# Nanobody substitutions against TsaB

The target is TsaB from Bacteroidota, the type 1 dimerization subunit of the tRNA (adenosine(37)-N6)-threonylcarbamoyltransferase complex.

Target sequence: MGVLLCIETSTKNCSISLWDGRHMVASKSERGERFIHGERLHVLIKELLKESSVDFDMLDGVCVGKGPGSYTGLRIGVSTAKGLCYAAGKPLYSVPTLGCFDFSSCTTPYVITVLDARRDEVYAQVWRSSESGVLPEGSVEAVIISDESWKALQRESVTVVGEGAIKIGQFMTKVPADWQLQANSYPDAKYMGQHLTNLPKAEDVAYFEPYYLKDFVAEKSKKKFF

Starting nanobody, numbered sequentially along the chain: DVQLVESGGGLVHPGGSLRLSCAASGRTSSLKAMGWFRQAPGKDREFVAAIFPKGKATYYADSVQGRFTISRDNDKNSVYLQMNSLKPEDTAVYYCAATDKDSTSLGEEYFAYWGRGTQVTVSS

In silico complex, binder last:
């Protein structure tokens, strides 16, 4: 596993964390009313490494949140991660941004992680709780929020977490009583540690691109299986 | 124009309960959401809970989920925060907030109307 620098910039929350195996050494995050990532990300990385007494050459890799999310934030975070890995000959790893939430406090059998998209849409991933954490159920989707959204889950106890959860209250006329809504939560690099022990193969640094989700066919898939 | 007035703050022992009230007056029919923020000494103001009249959706910060309950009395244009199992970390000035615009987040920058705050102190 080794020493990993994690970067999550898919939203207005610009965040980094440093991990030594399962132990988080340090983290930093900064969120503003607008995207500050281009101005701040390199500074935060330098500060984190200096404060942790870790030279960049001591890293065993970089892990980046791959989206979906903001085009601007993703481009900056992924480009920074690629540049660091290229310059130092370090492997690049990625994890889905919708998995970069705190699942440890979830007590419901299902969790839906959501990010704001355009208009009445969210980017969403359904997760099923298990004894050892959460497992993804289905794929990441662009979902139009209406009283028909996630219909099968409307009978279940569900936690909906992420900035996009605000659209539940804006566009549904009947929100299920057993749903817990947490809209003041953002993906953050400090939550990426839960994925680091099961990272997939390293990415191809030259050709890796963020998952922008611009080409999702939400209009054609208005009523998803959930 | 909307005015928000909080009440119900006070001193309570850990494990205790308090109920905060927020009375809204003025052009309240245009409000899209009402909620509560809090600010501990030396810290930034943070989101606690919000309620949307459409769909009766309620939202909570992770740190208060399961302990706090937000509710609304539309006849009195009032919003309440029932705070149970209080901890010293809940000590703060609690602010009622409201917005008349559709928001893309529950950040404080999207709330246009604010009360003056009521102090909650949880101390042994």
């Amino acid at each position: 596993m080794g020493v990993l620098l994690c970067i999550e910039t898919s939203t207005k929350n610009c965040s980094i964390s440093l991990w030594d195996g399962r132990h988080m050494v340090a983290s930093k995050s900064e969120r503003g009313e607008r995207f500050i990532h281009g101005e701040r990300l390199h500074v935060l990385i330098k500060e984190l490494l200096k404060e942790s007494s870790v030279d960049f050459d001591m890293l065993d890799g970089v892990c980046v949140g791959k989206g979906p999310g903001s085009y601007t934030g993703l481009r900056i975070g992924v480009s920074t991660a690629k540049g660091l890995c290229y310059a130092a000959g370090k492997p690049l790893y990625s994890v889905p941004t919708l998995g970069c939430f705190d699942f440890s406090s979830c007590t419901t059998p299902y969790v839906i992680t959501v990010l704001d998209a355009r208009r009445d849409e969210v980017y969403a991933q359904v997760w099923r709780s298990s004894e050892s954490g959460v497992l993804p159920e289905g794929s990441v989707e662009a979902v139009i929020i209406s009283d028909e959204s996630w219909k099968a889950l409307q009978r279940e106890s569900v936690t909906v977490v992420g900035e996009g959860a605000i659209k539940i209250g804006q566009f549904m006329t009947k929100v299920p009583a057993d749903w817990q809504l947490q809209a003041n939560s953002y993906p953050d690099a400090k939550y990426m540690g839960q994925h680091l022990t099961n990272l997939p193969k390293a990415e191809d640094v030259a050709y890796f691109e963020p998952y922008y989700l611009k080409d999702f066919v939400a209009e054609k898939s208005k009523k998803k299986f959930f | 124009d909307v005015q928000l007035v909080e009440s119900g703050g006070g001193l309570v022992h850990p494990g205790g309960s308090l109920r905060l009230s927020c009375a809204a007056s003025g052009r309240t029919s245009s409000l899209k959401a009402m909620g509560w923020f809090r600010q501990a000494p030396g810290k930034d103001r943070e989101f606690v809970a919000a309620i949307f009249p459409k769909g009766k959706a309620t939202y909570y910060a992770d740190s208060v989920q399961g302990r706090f309950t937000i509710s609304r009395d539309n006849d009195k244009n009032s919003v309440y925060l029932q705070m149970n199992s209080l901890k010293p970390e809940d000590t703060a000035v609690y602010y009622c907030a409201a917005t008349d615009k559709d928001s893309t987040s529950l950040g404080e920058e999207y709330f246009a109307y604010w009360g003056r705050g009521t102090q909650v102190t949880v101390s042994s």

Every structure and outcome here is a computed prediction, and none rests on a binding measurement.

## Trial 1: Gly55→Ser + Asp102→Tyr

With Gly55→Ser + Asp102→Tyr, predicted affinity is higher, and the pair becomes the current lead. In CDR2, glycine only grazes the target's Met172–Val175 loop, whereas serine sits against target Gly169 and hydrogen-bonds to its backbone. In CDR3, tyrosine lays its ring against target Gln170, which aspartate hardly reached. Either change could outweigh the accompanying losses: binder Lys54 leaves target Gln170, and binder Tyr60 loses its backbone bond to target Leu181.

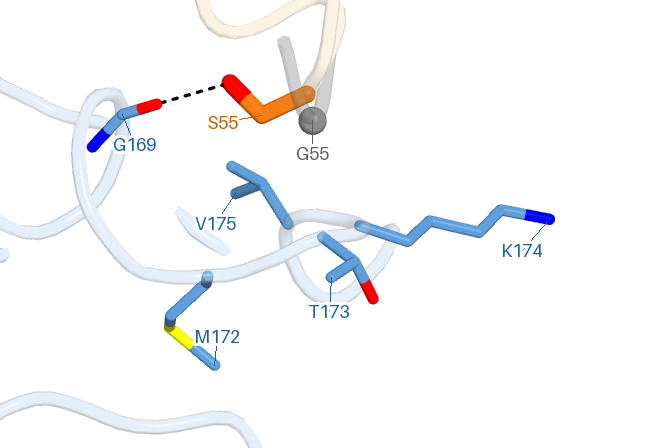
Gly55→Ser beside target Gly169 and Met172–Val175, with the old side chain in gray, the new one in orange and target residues in blue. Only one of the repeated predictions is pictured each time, with dashes for its possible hydrogen bonds; some don't hold up in repeat predictions, and the text doesn't count them.

## Trial 2: Thr58→Arg + Thr104→Asp + Tyr110→Glu

Thr58→Arg + Thr104→Asp + Tyr110→Glu is favored by the calculation, and all three are carried forward. Threonine at CDR2 position 58 only brushes the target's strand residue Leu181, while arginine forms a backbone-to-backbone hydrogen bond with it. Binder Tyr60 regains its own bond to that residue, and binder Gln65 gains one to target Thr159, although binder Asp62 approaches the like-charged target Asp102. In CDR3, position 104 stays peripheral and position 110 has no lasting contact. Better strand pairing may explain the gain, but no substitution is isolated.

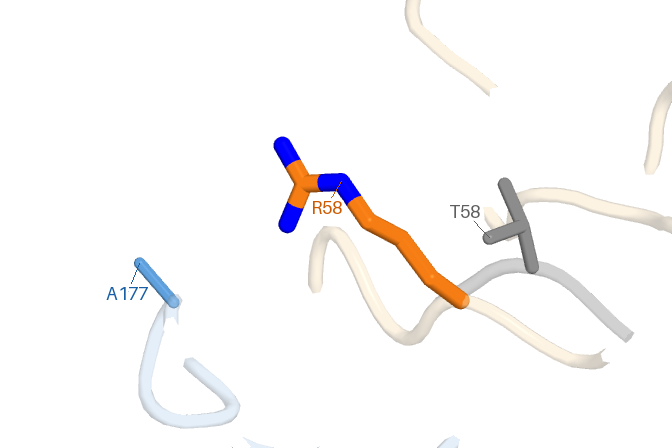
Thr58→Arg with target Ala177.

## Trial 3: Tyr59→Phe

Tyr59→Phe is inferior to the current lead by the score. This CDR2 ring still nestles among target Ala165, Ile166, Leu181 and Ala183, but without the hydroxyl it cannot hydrogen-bond to the helix backbone at target Ala165, Ile166 and Gly169. Binder Arg58 and Gln65 also lose hydrogen bonds. The hydroxyl probably anchors the ring and steadies the surrounding interface.

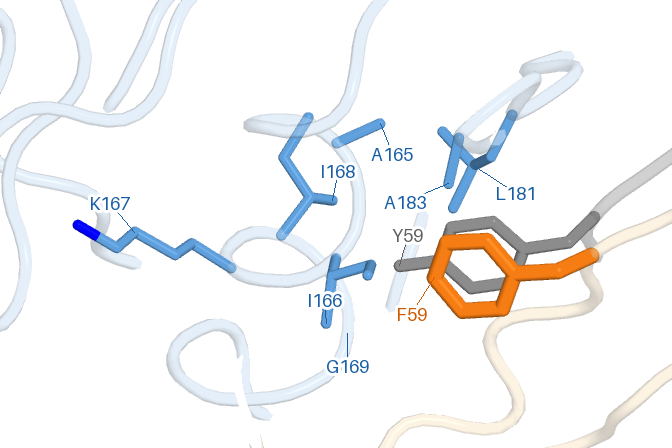
Tyr59→Phe among target Ala165–Gly169, Leu181 and Ala183.

## Trial 4: Arg58→Phe

Predicted affinity is much lower with Arg58→Phe. The backbone bond to target Leu181 fades to a glancing contact, and binder Gln65 releases target Thr159. Phenylalanine has the same backbone atoms as arginine, so its bulky ring presumably acts indirectly, by shifting how the chain lies against the target strand.

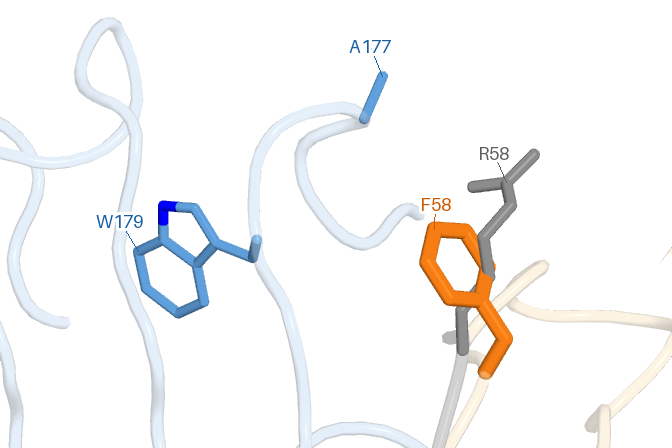
Arg58→Phe near target Ala177 and Trp179.

## Trial 5: Leu106→Tyr

Leu106→Tyr is predicted to be severely damaging. In CDR3, leucine rests on target Ile166, and tyrosine keeps that contact while also reaching target Ala183. The contacts alone do not explain the loss, though a compact aliphatic side chain may fit this nonpolar spot better than a long ring with a polar tip.

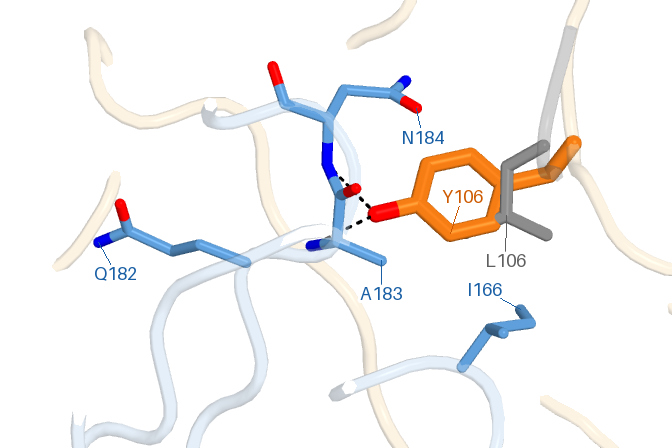
Leu106→Tyr beside target Ile166 and Gln182–Asn184.

## Trial 6: Ser55→Leu + Tyr59→His

The calculation strongly disfavors Ser55→Leu + Tyr59→His. The current lead's hydrogen bonds from these positions to the target backbone give way to a complex with no reliable binding pose. Leucine lacks serine's hydroxyl, and histidine is shorter and more polar than tyrosine, so either could be responsible.

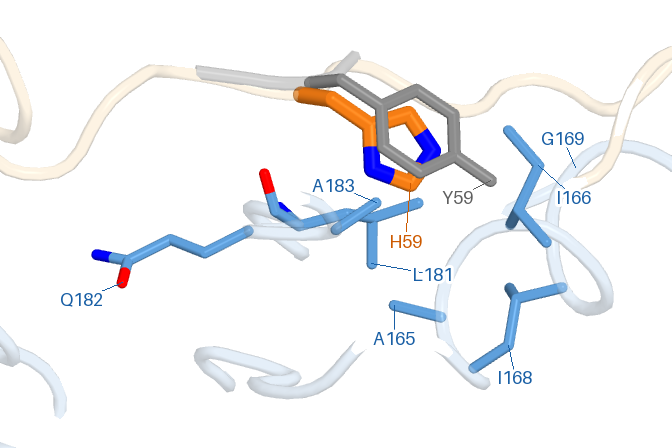
Tyr59→His, with the variant overlaid on the earlier design's pose, among target Ala165, Ile166, Ile168, Gly169 and Leu181–Ala183.

## Trial 7: Tyr59→Leu

Tyr59→Leu gives far lower predicted affinity. Leucine still touches target Ile166, Leu181 and Ala183, but loses target Ala165 and the hydrogen bonds to the helix. New bonds from binder Tyr60 to target Ala183 and binder Asp62 to target Ser185 do not compensate. Since phenylalanine costs less, both the ring and the hydroxyl appear to contribute.

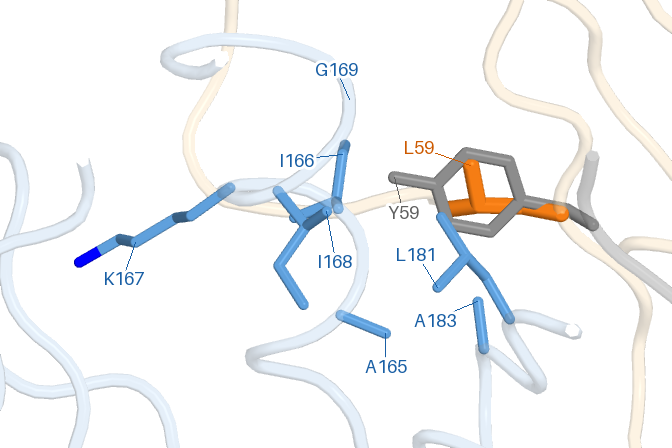
Tyr59→Leu among target Ala165–Gly169, Leu181 and Ala183.

## Trial 8: Ala57→Leu

By the score, Ala57→Leu is far inferior. Alanine's methyl group in CDR2 sits against target Val175, whereas the leucine variant cannot be docked with confidence. The likely reason is lack of room: even a hydrophobic neighbor cannot accept a larger side chain if the gap is already filled.

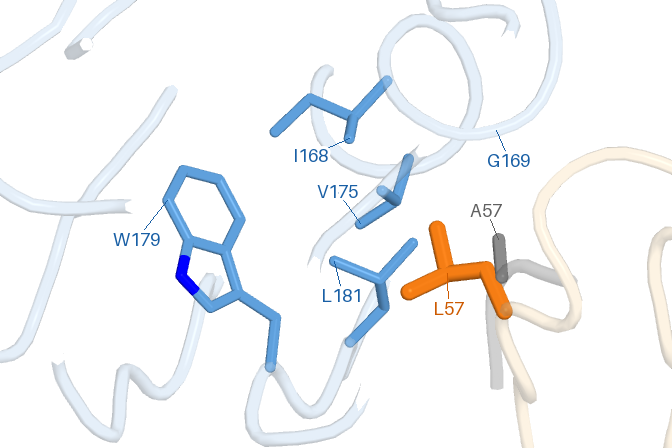
Ala57→Leu with target Ile168, Gly169, Val175, Trp179 and Leu181.

## Trial 9: Asp104→Ile

Asp104→Ile is disfavored by the calculation. Aspartate skims target Ile166, and isoleucine adds only a faint contact with target Gln170. Nothing here clearly accounts for the drop, although a nonpolar side chain may pay for remaining exposed to water.

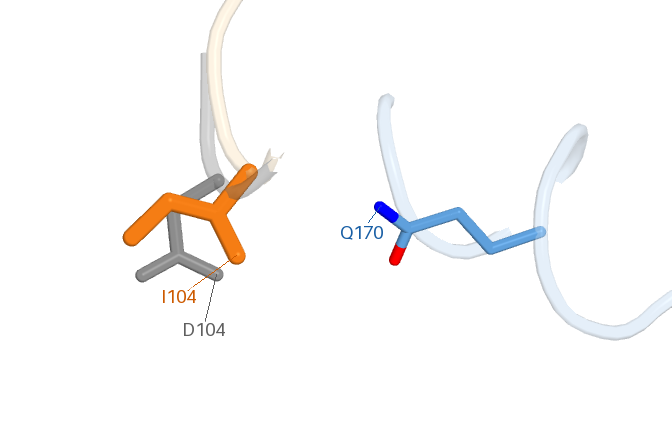
Asp104→Ile near target Gln170.

## Trial 10: Leu106→Thr

Leu106→Thr is predicted to be highly damaging. Where leucine leans on target Ile166, the shorter, more polar threonine leaves the model without a dependable pose. Together with the tyrosine result, this suggests that the site needs something close to leucine in both size and hydrophobicity.

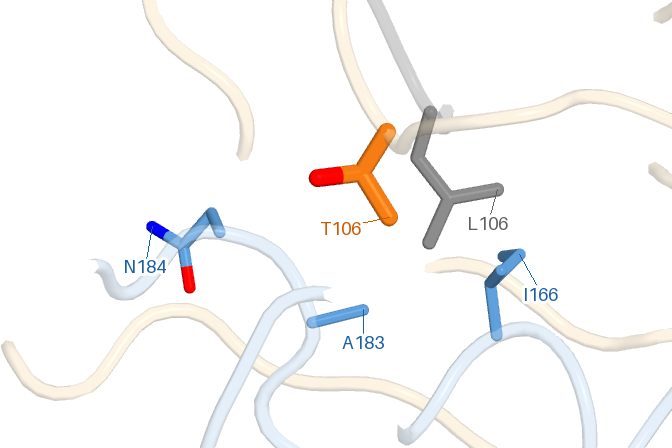
Leu106→Thr with target Ile166, Ala183 and Asn184.

## Trial 11: Ser105→Gly

Predicted affinity is lower with Ser105→Gly. Both residues lie at the fringe of target Ile166, so the contacts offer no explanation. Glycine may loosen CDR3 immediately beside binder Leu106.

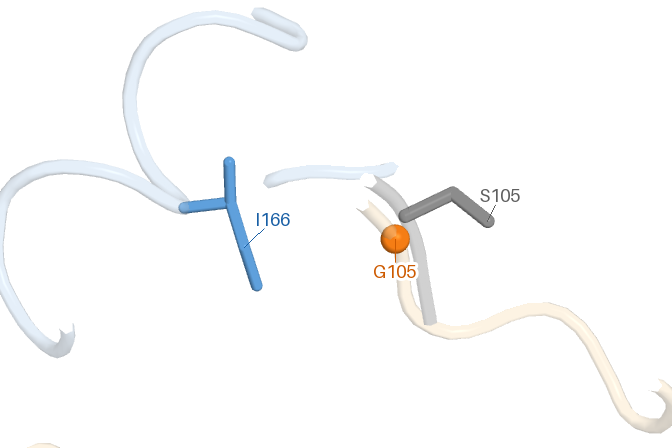
Ser105→Gly near target Ile166.

## Trial 12: Arg58→Leu + Tyr59→Phe

Arg58→Leu + Tyr59→Phe is strongly disfavored by the calculation. Leu58 lacks the backbone bond to target Leu181, while Phe59 loses both the hydrogen bonds to the helix and the packing against target Ala165. The loss exceeds that of Tyr59→Phe alone, which suggests that replacing arginine adds a cost.

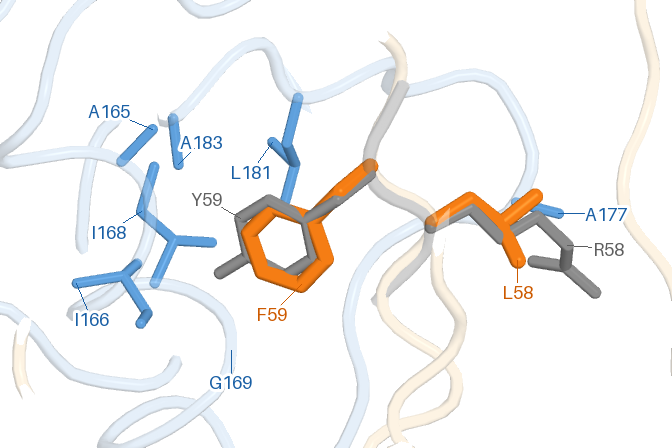
Arg58→Leu + Tyr59→Phe with target Ala165, Ile166, Ile168, Gly169, Ala177, Leu181 and Ala183.

## Trial 13: Ser55→Gln + Arg58→Met

Ser55→Gln + Arg58→Met is far inferior by the score. Glutamine keeps the backbone bond that serine makes with target Val175, but abandons target Gly169 for Thr173, and binder Phe52 also lifts off that glycine. Methionine preserves the bond to target Leu181, yet binder Gln65 loses target Thr159, as with the other replacements of Arg58. The two substitutions' effects cannot be separated.

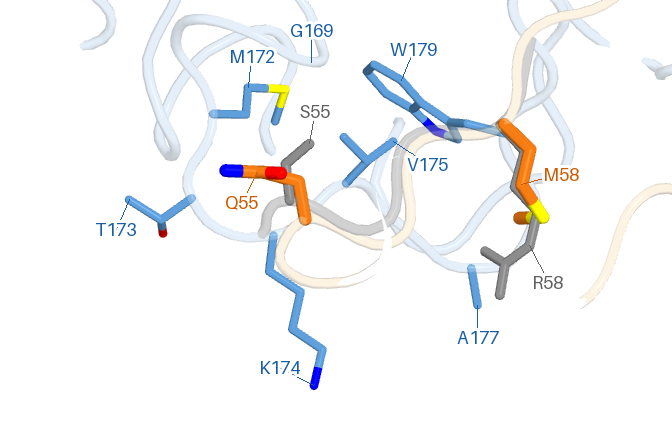
Ser55→Gln + Arg58→Met with target Gly169, Met172–Val175, Ala177 and Trp179.

## Trial 14: Ser55→Thr

With Ser55→Thr, predicted affinity is much lower. Threonine retains serine's contacts with target Gly169 and Val175, so no missing bond explains the result. Its extra methyl may strain a tight site, which would also fit the larger leucine and glutamine tried here.

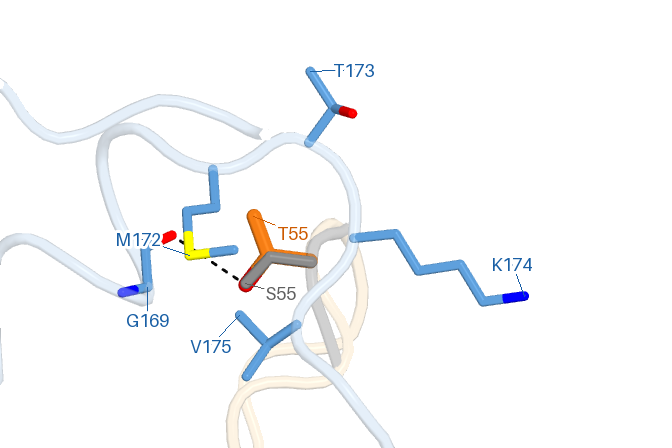
Ser55→Thr beside target Gly169 and Met172–Val175.

## Trial 15: Lys54→Glu

Lys54→Glu is predicted to be advantageous and joins the current lead. This CDR2 position only grazes target Thr173 before and after, but binder Arg58 gains a hydrogen bond to the backbone of target Ala177. The benefit may be indirect, through loop shape or longer-range electrostatics, since glutamate forms no salt bridge with the target.

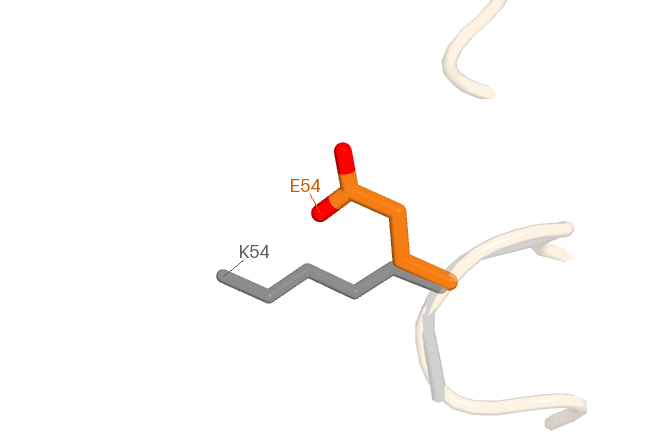
Lys54→Glu, with no target residue close enough to be drawn.

## Trial 16: Gly107→Thr

The calculation favors Gly107→Thr, and it is carried forward. Neither residue makes a persistent target contact, and the bond from binder Arg58 to target Ala177 disappears, so direct contacts do not explain the gain. Threonine may restrain CDR3 next to binder Leu106, mirroring the effect proposed for glycine at position 105.

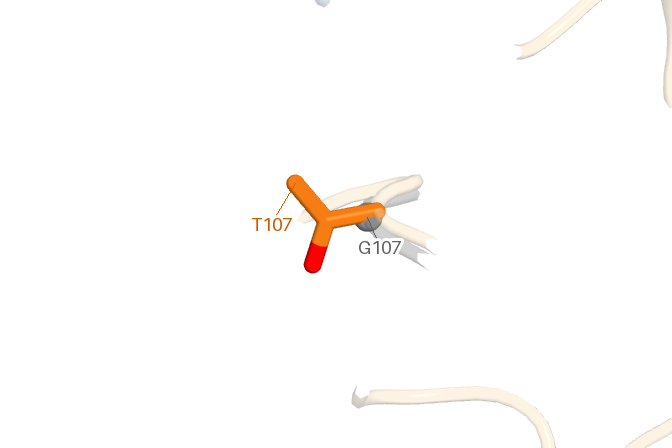
Gly107→Thr, with no target residue near enough to be shown.

## Trial 17: Phe52→Gln + Asp104→Asn

Phe52→Gln + Asp104→Asn is predicted to be very damaging. In CDR2, phenylalanine covers target Ile166 and Gly169, but glutamine reaches only the glycine. Asn104 turns a marginal contact with target Gln170 into a hydrogen bond, while binder Tyr59 loses hold of target Ala165. Lost hydrophobic cover is a plausible cause, though neither substitution is tested alone.

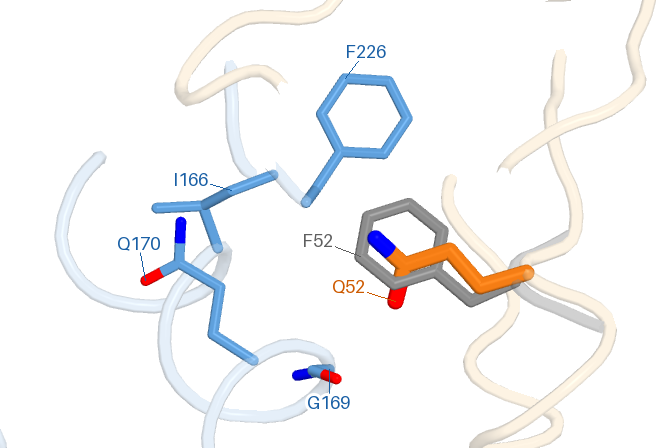
Phe52→Gln with target Ile166, Gly169, Gln170 and Phe226.

## The resulting design

The best design comes from trial 16 and carries Lys54→Glu + Gly55→Ser + Thr58→Arg + Asp102→Tyr + Thr104→Asp + Gly107→Thr + Tyr110→Glu. Its predicted affinity is far higher than the starting nanobody's, and its interface is modelled with confidence.

Final sequence: DVQLVESGGGLVHPGGSLRLSCAASGRTSSLKAMGWFRQAPGKDREFVAAIFPESKARYYADSVQGRFTISRDNDKNSVYLQMNSLKPEDTAVYYCAATDKYSDSLTEEEFAYWGRGTQVTVSS

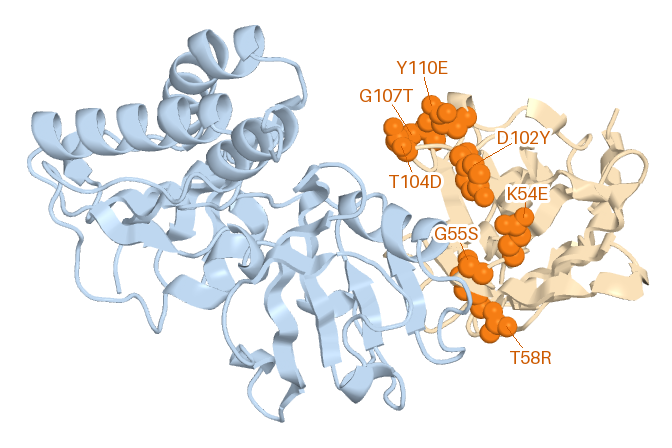
The whole final complex, with the target in pale blue, the binder in pale orange and side chains that differ from the start as orange spheres.

## What this target wants from a binder

The predictions favor a binder that grips both the target's Ala165–Gln170 helix and the strand around target Leu181. Binder Tyr59 bridges them, using its ring for packing and its hydroxyl for hydrogen bonds. Binder Phe52 and Leu106 give hydrophobic cover to target Ile166, with leucine preferred over tyrosine or threonine at 106. Near target Gly169 and Val175, small side chains are favored: serine at binder position 55 and alanine at 57.

Along the strand, binder Arg58 and Tyr60 make backbone bonds to target Leu181, and binder Gln65 bonds to target Thr159 and Gln182. Binder Tyr102 and Ser103 engage target Gln170. At the binder's margins, the predictions favor Glu54, Asp104, Ser105 and Thr107, for reasons the contacts leave uncertain.

The calculations argue against adding bulk at binder positions 55 or 57, replacing Tyr59 or Leu106, putting hydrophobic residues at 58 or 104, and introducing glycine at 105.